# Designing a nanobody against a Tenacibaculum NlpE-like protein

A leucine in a loop marks the site on the target, an NlpE-like protein from Tenacibaculum. In the starting nanobody, the binding loops CDR1, CDR2 and CDR3 all converge on this side chain. All structures and binding effects here are computed by a model, not measured.

Target sequence: MRKITLVLFLFTTVFSSIAQNREGSLFYSTVEKTDSIYKANVDIYEVGKIEYIQIQLVDENKNELASEMAQLINREGKYFLSFKNTEKPVYPENIELTLKNEYNEINYPQINIKLYDASLRILDYSQTVFY

Starting nanobody: EVQLVESGGGLVQAGGSLRLSCAASGFTLSNYPMTWYRQAPGKEREWVAAIPTEFPGTYADSVKGRFTISRDNSKNTVYLQMNSLKPEDTAVYYCNVIDPSSAWPNIQYWGQGTQVTVSS

The predicted pose of the binder on its target:
Amino acid sequence: MRKITLVLFLFTTVFSSIAQNREGSLFYSTVEKTDSIYKANVDIYEVGKIEYIQIQLVDENKNELASEMAQLINREGKYFLSFKNTEKPVYPENIELTLKNEYNEINYPQINIKLYDASLRILDYSQTVFY
Amino acid sequence: EVQLVESGGGLVQAGGSLRLSCAASGFTLSNYPMTWYRQAPGKEREWVAAIPTEFPGTYADSVKGRFTISRDNSKNTVYLQMNSLKPEDTAVYYCNVIDPSSAWPNIQYWGQGTQVTVSS
């Protein structure tokens, strides 16, 4: 899964600071980095008031380098994800978000996944740092 | 420095219309979701409308169908068009931005507000 996490497991040392600092309580997420692309898989336990999902790339100085927002749409119990001008049916347990990094030489990039309600209040979030 | 300045409030008769403006400086509005709140005397601040970066606006039930949120990126300004105004819409209206670039916690900025008074 996470290449950094797998390396830590093989060495039996626990470096939680290189995996992530906080996991969400309403969802589980994994983030993989391949070349310039970050791919998140998001598993939402209960949709509740969740309306938007943001994937955000931040550098070590907390500057936002890239961000994309998706809307989770509920139509009578069926869910659709509006993301990058495309709407597709989804299961809340398996939402994919991608974010392209167009910057070179980013130190300690961090991916934030944030969940928002309709008023744009944050309901939950997670952070994944790549070393 | 981030600043938000609301304008366009005033006194209007019930059934009338007003357009509020929220001019932003210190950041590029098009990159951030924007929200309108209102607060009547003696009441808690309540959400009115929100406009995400690439999605249609959302509205509180009490204003849906009567209010429209929009943005003009060339003027770095968000608008709240208020139609069919009722005395219950009387309040100070605030715009708000949540800085999505903050990794933790989200930083919010508020304007000073503009008074809307709807007479019966």

Numbering is sequential along each chain and follows no antibody scheme. The leucine is target L120, touched by binder P33, A50 and I98. Nearby, CDR2 lies against target Y52, M69 and Q71, while the CDR3 backbone hydrogen-bonds to target Q56 and K114. Every substitution is in the binder, and each design is compared with the current lead, initially the starting nanobody.

## CDR3 and CDR1 beside the target's leucine loop

What does N106V do in CDR3?

Result: The rank is about unchanged, and asparagine stays. Valine keeps the contact with target I122 but gives up the hydrogen bond to target K114, which suggests that this bond adds little here.

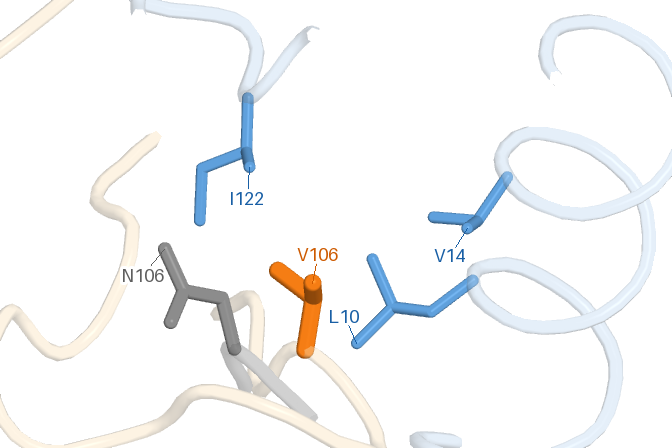
N106V near target L10, V14 and I122, with the old binder laid onto the new pose, the old side chain gray, the new one orange and the target blue. Throughout, dashed lines are the polar contacts of just the one model drawn; some don't hold up in repeat predictions, and the text doesn't count them.

How does T35D fare in CDR1?

Result: The design ranks lower and is dropped. Threonine only grazes target S119 and L120, and the aspartate variant cannot be placed reliably. A charge may be costly so close to a nonpolar leucine.

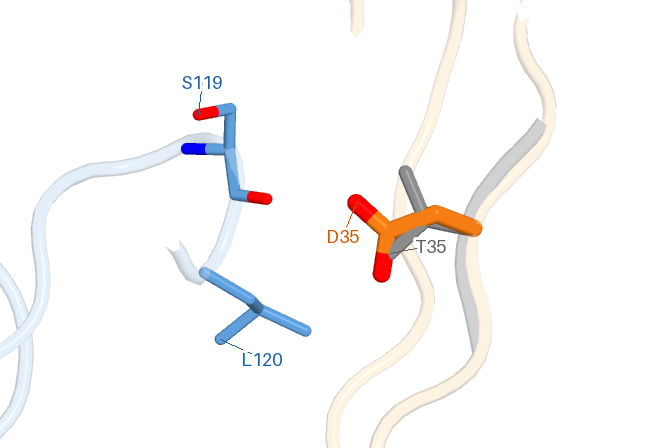
T35D laid onto the earlier pose, beside target S119 and L120.

## CDR2 and the tyrosine patch

What happens when G57S adds a side chain in CDR2?

Result: It ranks higher and becomes the current lead. Neither residue makes steady contact with the target. Elsewhere, the backbone of binder P100 gains a hydrogen bond to target Q54, and those of binder S101 and S102 to target Q56, while binder A50 leaves target L120 and binder P52 leaves target Y52. The benefit seems indirect, perhaps from a less flexible loop.

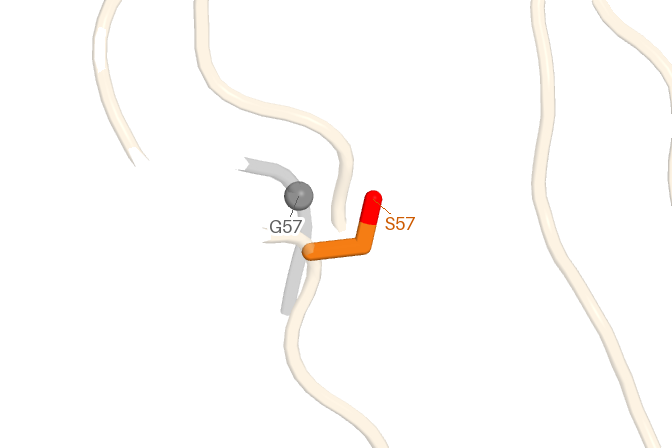
G57S, with no target residue close enough to be drawn.

What follows from F55L, which exchanges a ring for a branched chain?

Result: Leucine ranks lower, so phenylalanine stays. The ring rests on target Y52, M69, A70 and Q71, whereas the variant has no dependable pose. A broad, flat side chain probably covers this patch better.

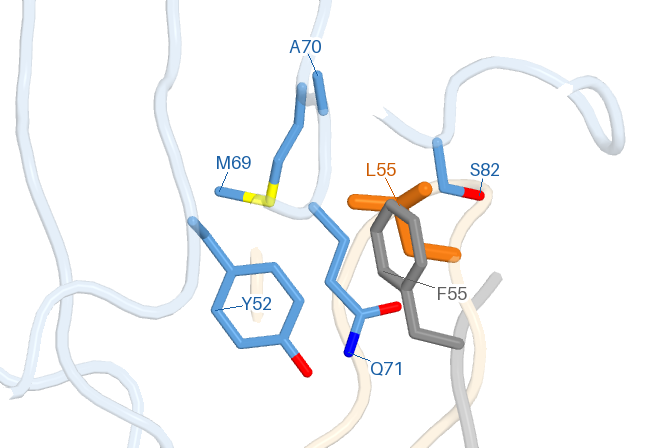
F55L among target Y52, M69, A70, Q71 and S82.

## CDR3 along the target's strands

What is the effect of S101G in CDR3?

Result: The design ranks level with the current lead and is not adopted. Glycine loses serine's contact with target E64 but keeps the backbone hydrogen bond to target Q56, so the side chain appears dispensable.

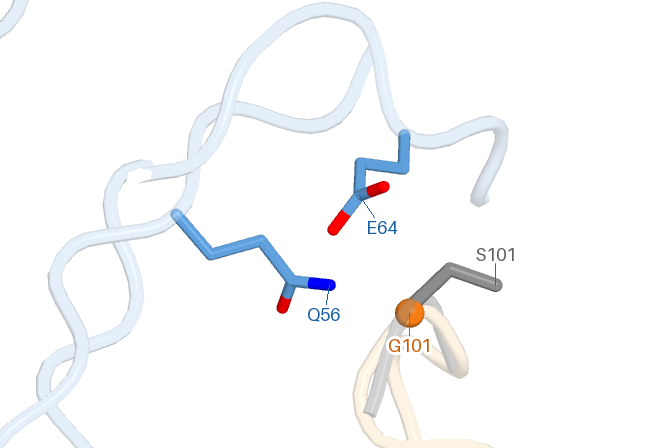
S101G beside target Q56 and E64.

How do P52F, P100A, S101Q and S102L fare together?

Result: They rank far lower and are discarded. In the current lead, binder P52 just brushes target Y52, and the backbone of binder residues 100 to 102 bonds to target Q54, Q56 and K114. No trustworthy pose emerges for the variant. Losing prolines and adding bulk could reshape the loops, but no single substitution can be blamed.

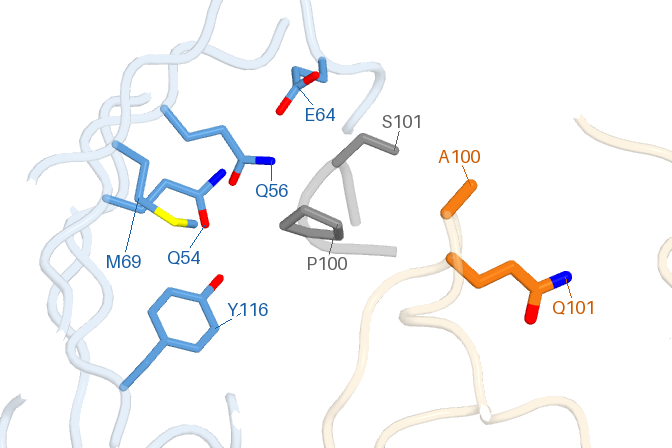
P100A and S101Q laid onto the earlier pose, near target Q54, Q56, E64 and Y116.

What does W104P do further along CDR3?

Result: Proline ranks higher and joins G57S in the current lead. Tryptophan leans on target Y125, while the smaller proline reaches target N112, K114 and Q127 as well. Its compact ring restricts the backbone and may let the loop settle closer.

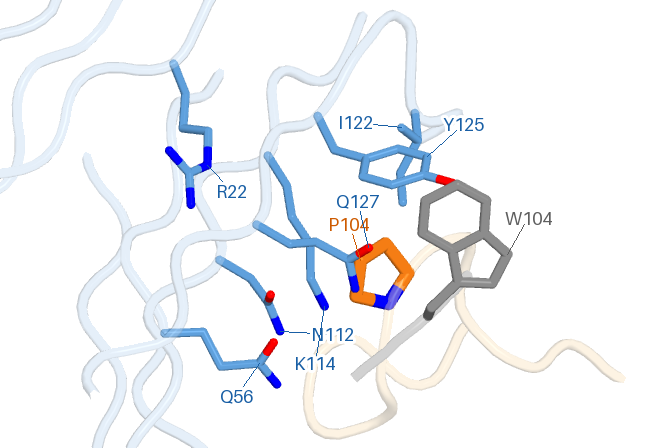
W104P among target N112, K114, I122, Y125 and Q127.

What comes of combining I98Q, P100I, P104T and N106S?

Result: The combination ranks far lower and is set aside. Binder Q98 trades packing against target L120 for a hydrogen bond to its backbone. Binder I100 touches target Y116 but loses its bond to target K114, while binder T104 bonds to that lysine through its backbone in place of proline's packing. Binder S106 keeps only a bond to target Y116, and binder P105 newly meets target Y125. Exchanging nonpolar packing for polar contacts may be the cost, though the substitutions cannot be separated.

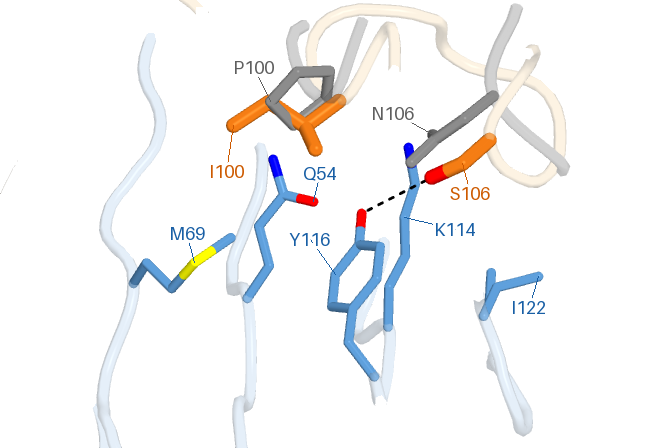
P100I and N106S near target Q54, K114, Y116 and I122.

## Contact points in CDR2 and CDR3

How does the site respond to T58W in CDR2?

Result: Tryptophan ranks far lower and is not kept. Threonine hydrogen-bonds to the backbone of target A118, and the variant's placement is uncertain. Tryptophan lacks the hydroxyl and is probably too large for the space.

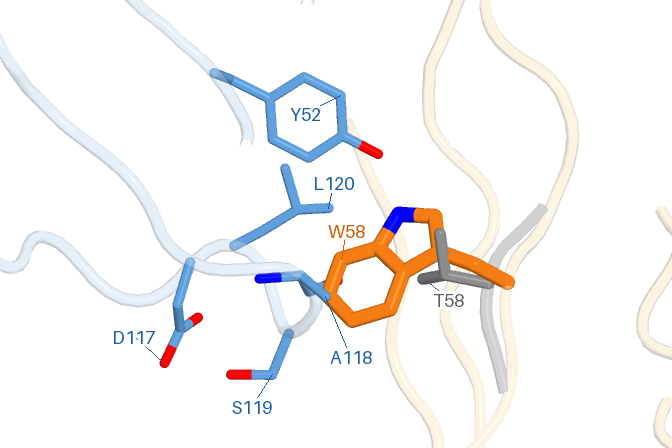
T58W laid onto the earlier pose, near target Y52, A118, S119 and L120.

What about P104A in CDR3?

Result: The design ranks far lower, and proline remains. Proline nestles against target N112, K114, Y125 and Q127, but with alanine no reliable complex is predicted. Small size alone is evidently not enough, so the ring's shape or stiffness likely matters.

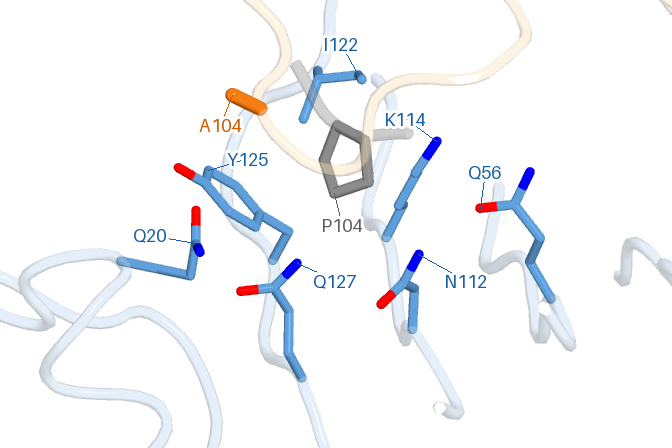
P104A among target N112, K114, Y125 and Q127.

How does F55L fare now that the binder carries P104?

Result: It again ranks lower and is dropped. Leucine touches target Y52, M69 and A70 but misses Q71. Binder P52 gains contact with target Y52, yet binder S102 loses its bond to target Q56 and binder P104 leaves target Q127. The smaller side chain may slightly alter how both loops sit.

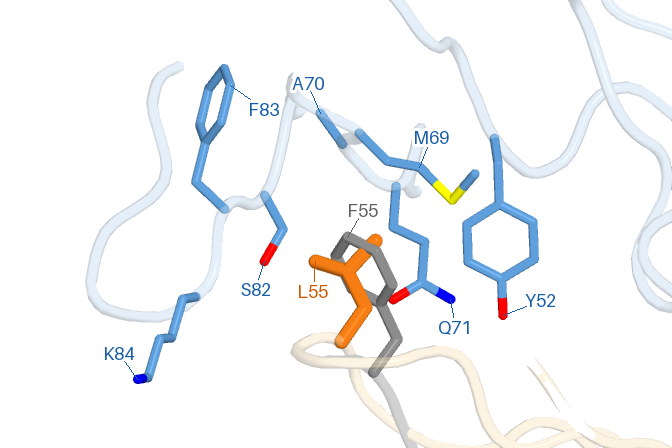
F55L beside target Y52, M69, A70 and Q71.

What happens when T58S removes a methyl group?

Result: The rank holds about steady, and the current lead keeps threonine. Serine makes the same hydrogen bond to the backbone of target A118, which points to the hydroxyl as the useful part.

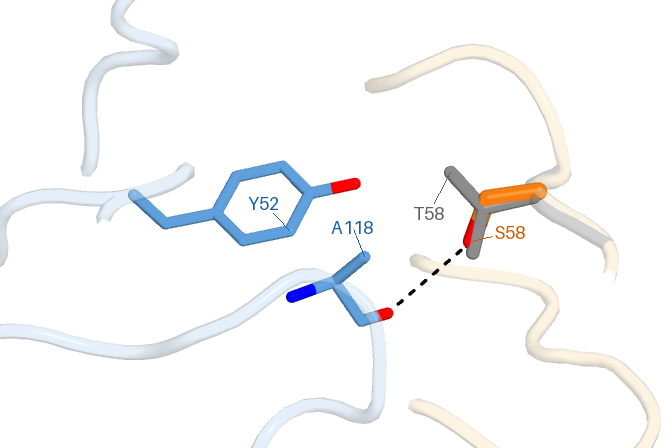
T58S beside target Y52 and A118.

What does S102G change in CDR3?

Result: Glycine ranks lower and is not adopted. The backbone hydrogen bonds to target Q56 and K114 persist, although binder P104 loses touch with target Q127. The local contacts do not explain the drop; added flexibility might.

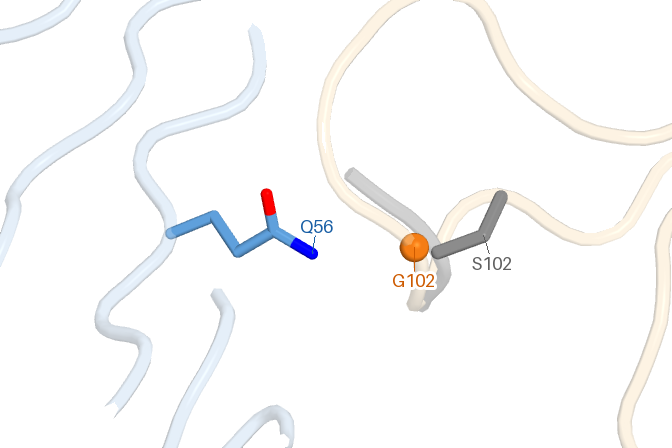
S102G beside target Q56.

How does I98F do next to the target's leucine?

Result: It ranks lower, leaving isoleucine in place. Phenylalanine keeps the contact with target L120 and adds target Y116, but binder P104 comes away from target Q127. The larger ring may nudge CDR3 out of position, outweighing the added contact.

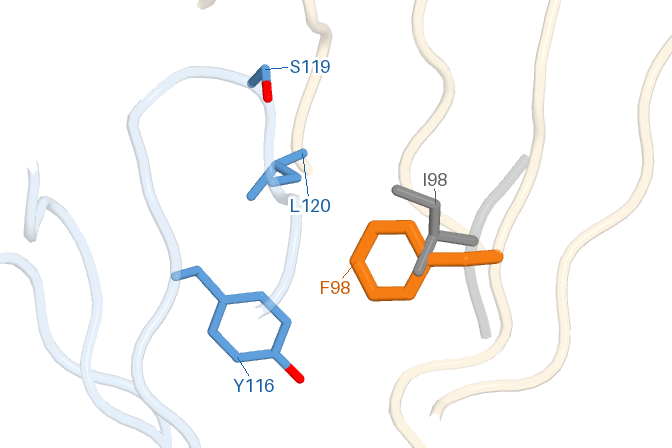
I98F near target Y116, S119 and L120.

## CDR2 against the target's strands

What is the joint effect of P56M, S57Y, P100L and S102T?

Result: This design ranks higher, and all four substitutions enter the current lead. The pose shifts. Binder M56 spreads over target Y52, M69, A70 and Q71, a patch that proline hardly reached, and binder Y57 gains a backbone hydrogen bond to target Q71. Binder F55 moves from target Y52 and M69 to target N85. Binder P52 meets target Y52, binder T58 meets target E51, and binder P33 leaves target L120.

In CDR3, binder L100 rests on target Y116. Both it and binder T102 keep backbone bonds to target K114, while the bonds from these positions to target Q54 and Q56 disappear. Flexible, nonpolar methionine plausibly suits the tyrosine patch, but the gain belongs to the group.

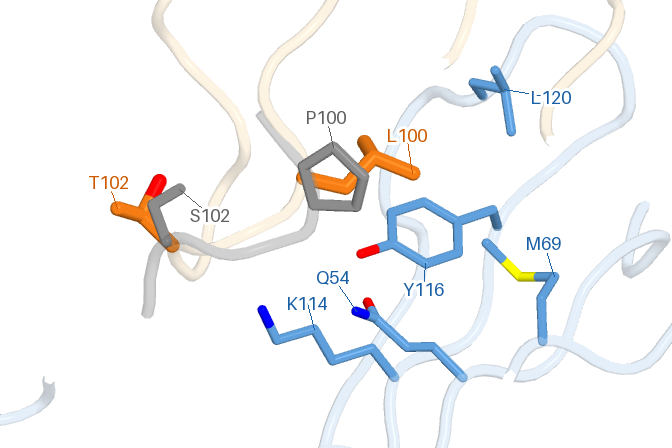
P100L and S102T near target Q54, K114, Y116 and L120.

What does T53W do in this pose?

Result: The rank stays much the same, and threonine is retained. Tryptophan extends the contact from target M69 to S67 and E68, while binder F55 loses target N85. The gain and loss may cancel.

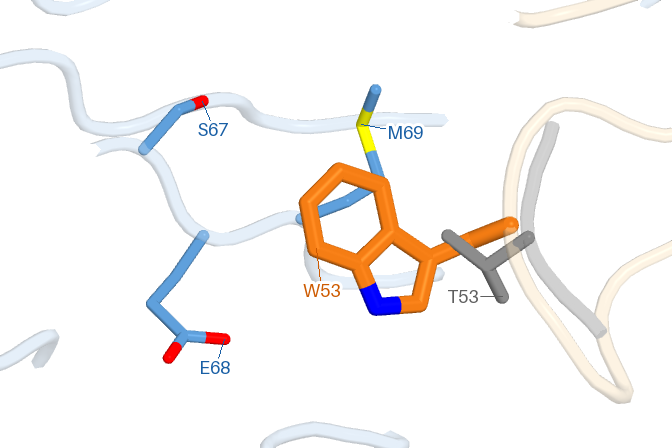
T53W beside target S67, E68 and M69.

How do A50I, Y57P, T58N and I98L perform as a set?

Result: The set ranks far lower and is discarded. Binder I50 adds target S119 to its contact with target L120, which binder L98 also still touches. Binder P57, lacking a backbone NH, loses the bond to target Q71. Binder N58 bonds to target E51 but gives up threonine's hydrogen bonds and packing with target Y52 and A118.

Elsewhere, binder F55 returns from target N85 to Y52 and M69, binder P33 regains target L120, and binder P52 leaves target Y52 and L120. Lost CDR2 hydrogen bonds are a plausible cause, though no substitution is tested alone.

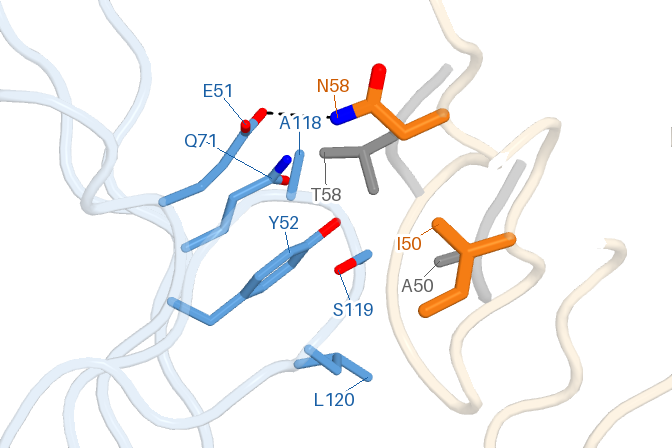
T58N and A50I near target E51, Y52, A118, S119 and L120.

What does T58S do with M56 and Y57 beside it in the binder?

Result: Here serine ranks higher and is kept. Like threonine, it hydrogen-bonds to target Y52 and the backbone of target A118 and lies against both, but it no longer touches target E51. The methyl group, neutral earlier, may crowd the site in the shifted pose.

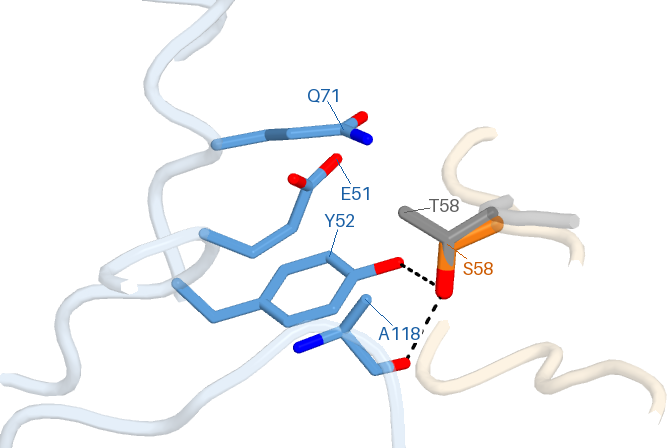
T58S among target E51, Y52, Q71 and A118.

## The whole interface

The best design carries P56M, G57Y (by way of serine), T58S, P100L, S102T and W104P. It ranks far higher than the start, and its interface is predicted with confidence.

Final nanobody: EVQLVESGGGLVQAGGSLRLSCAASGFTLSNYPMTWYRQAPGKEREWVAAIPTEFMYSYADSVKGRFTISRDNSKNTVYLQMNSLKPEDTAVYYCNVIDLSTAPPNIQYWGQGTQVTVSS

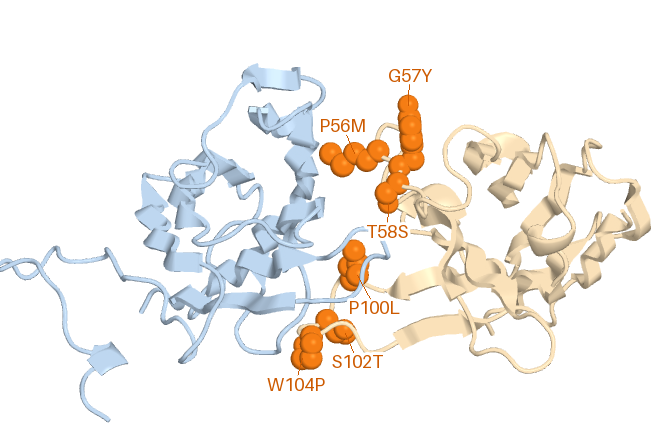
The final complex, with the target pale blue, the binder pale orange and the side chains that differ from the start as orange spheres.

Around target A118 to L120, the predictions favor a nonpolar surface, supplied by binder W47, A50, P52 and I98. An aromatic ring at binder position 98 or aspartate at 35 is disfavored.

In CDR2, they favor nonpolar cover for target Y52 and M69, given first by binder F55, where leucine does less well, and finally by binder M56. Binder position 57 adds a backbone bond to target Q71. Position 58 does best with a small hydroxyl side chain that reaches the backbone of target A118, preferably serine in the final pose.

In CDR3, they favor backbone hydrogen bonds to target Q56 and K114, with binder L100, P104 and P105 covering target Y116 and I122. Proline is the best residue tried at binder position 104. The predictions argue against alanine there, glycine at 102 and tryptophan at 58, and they reward a close fit more consistently than extra bulk.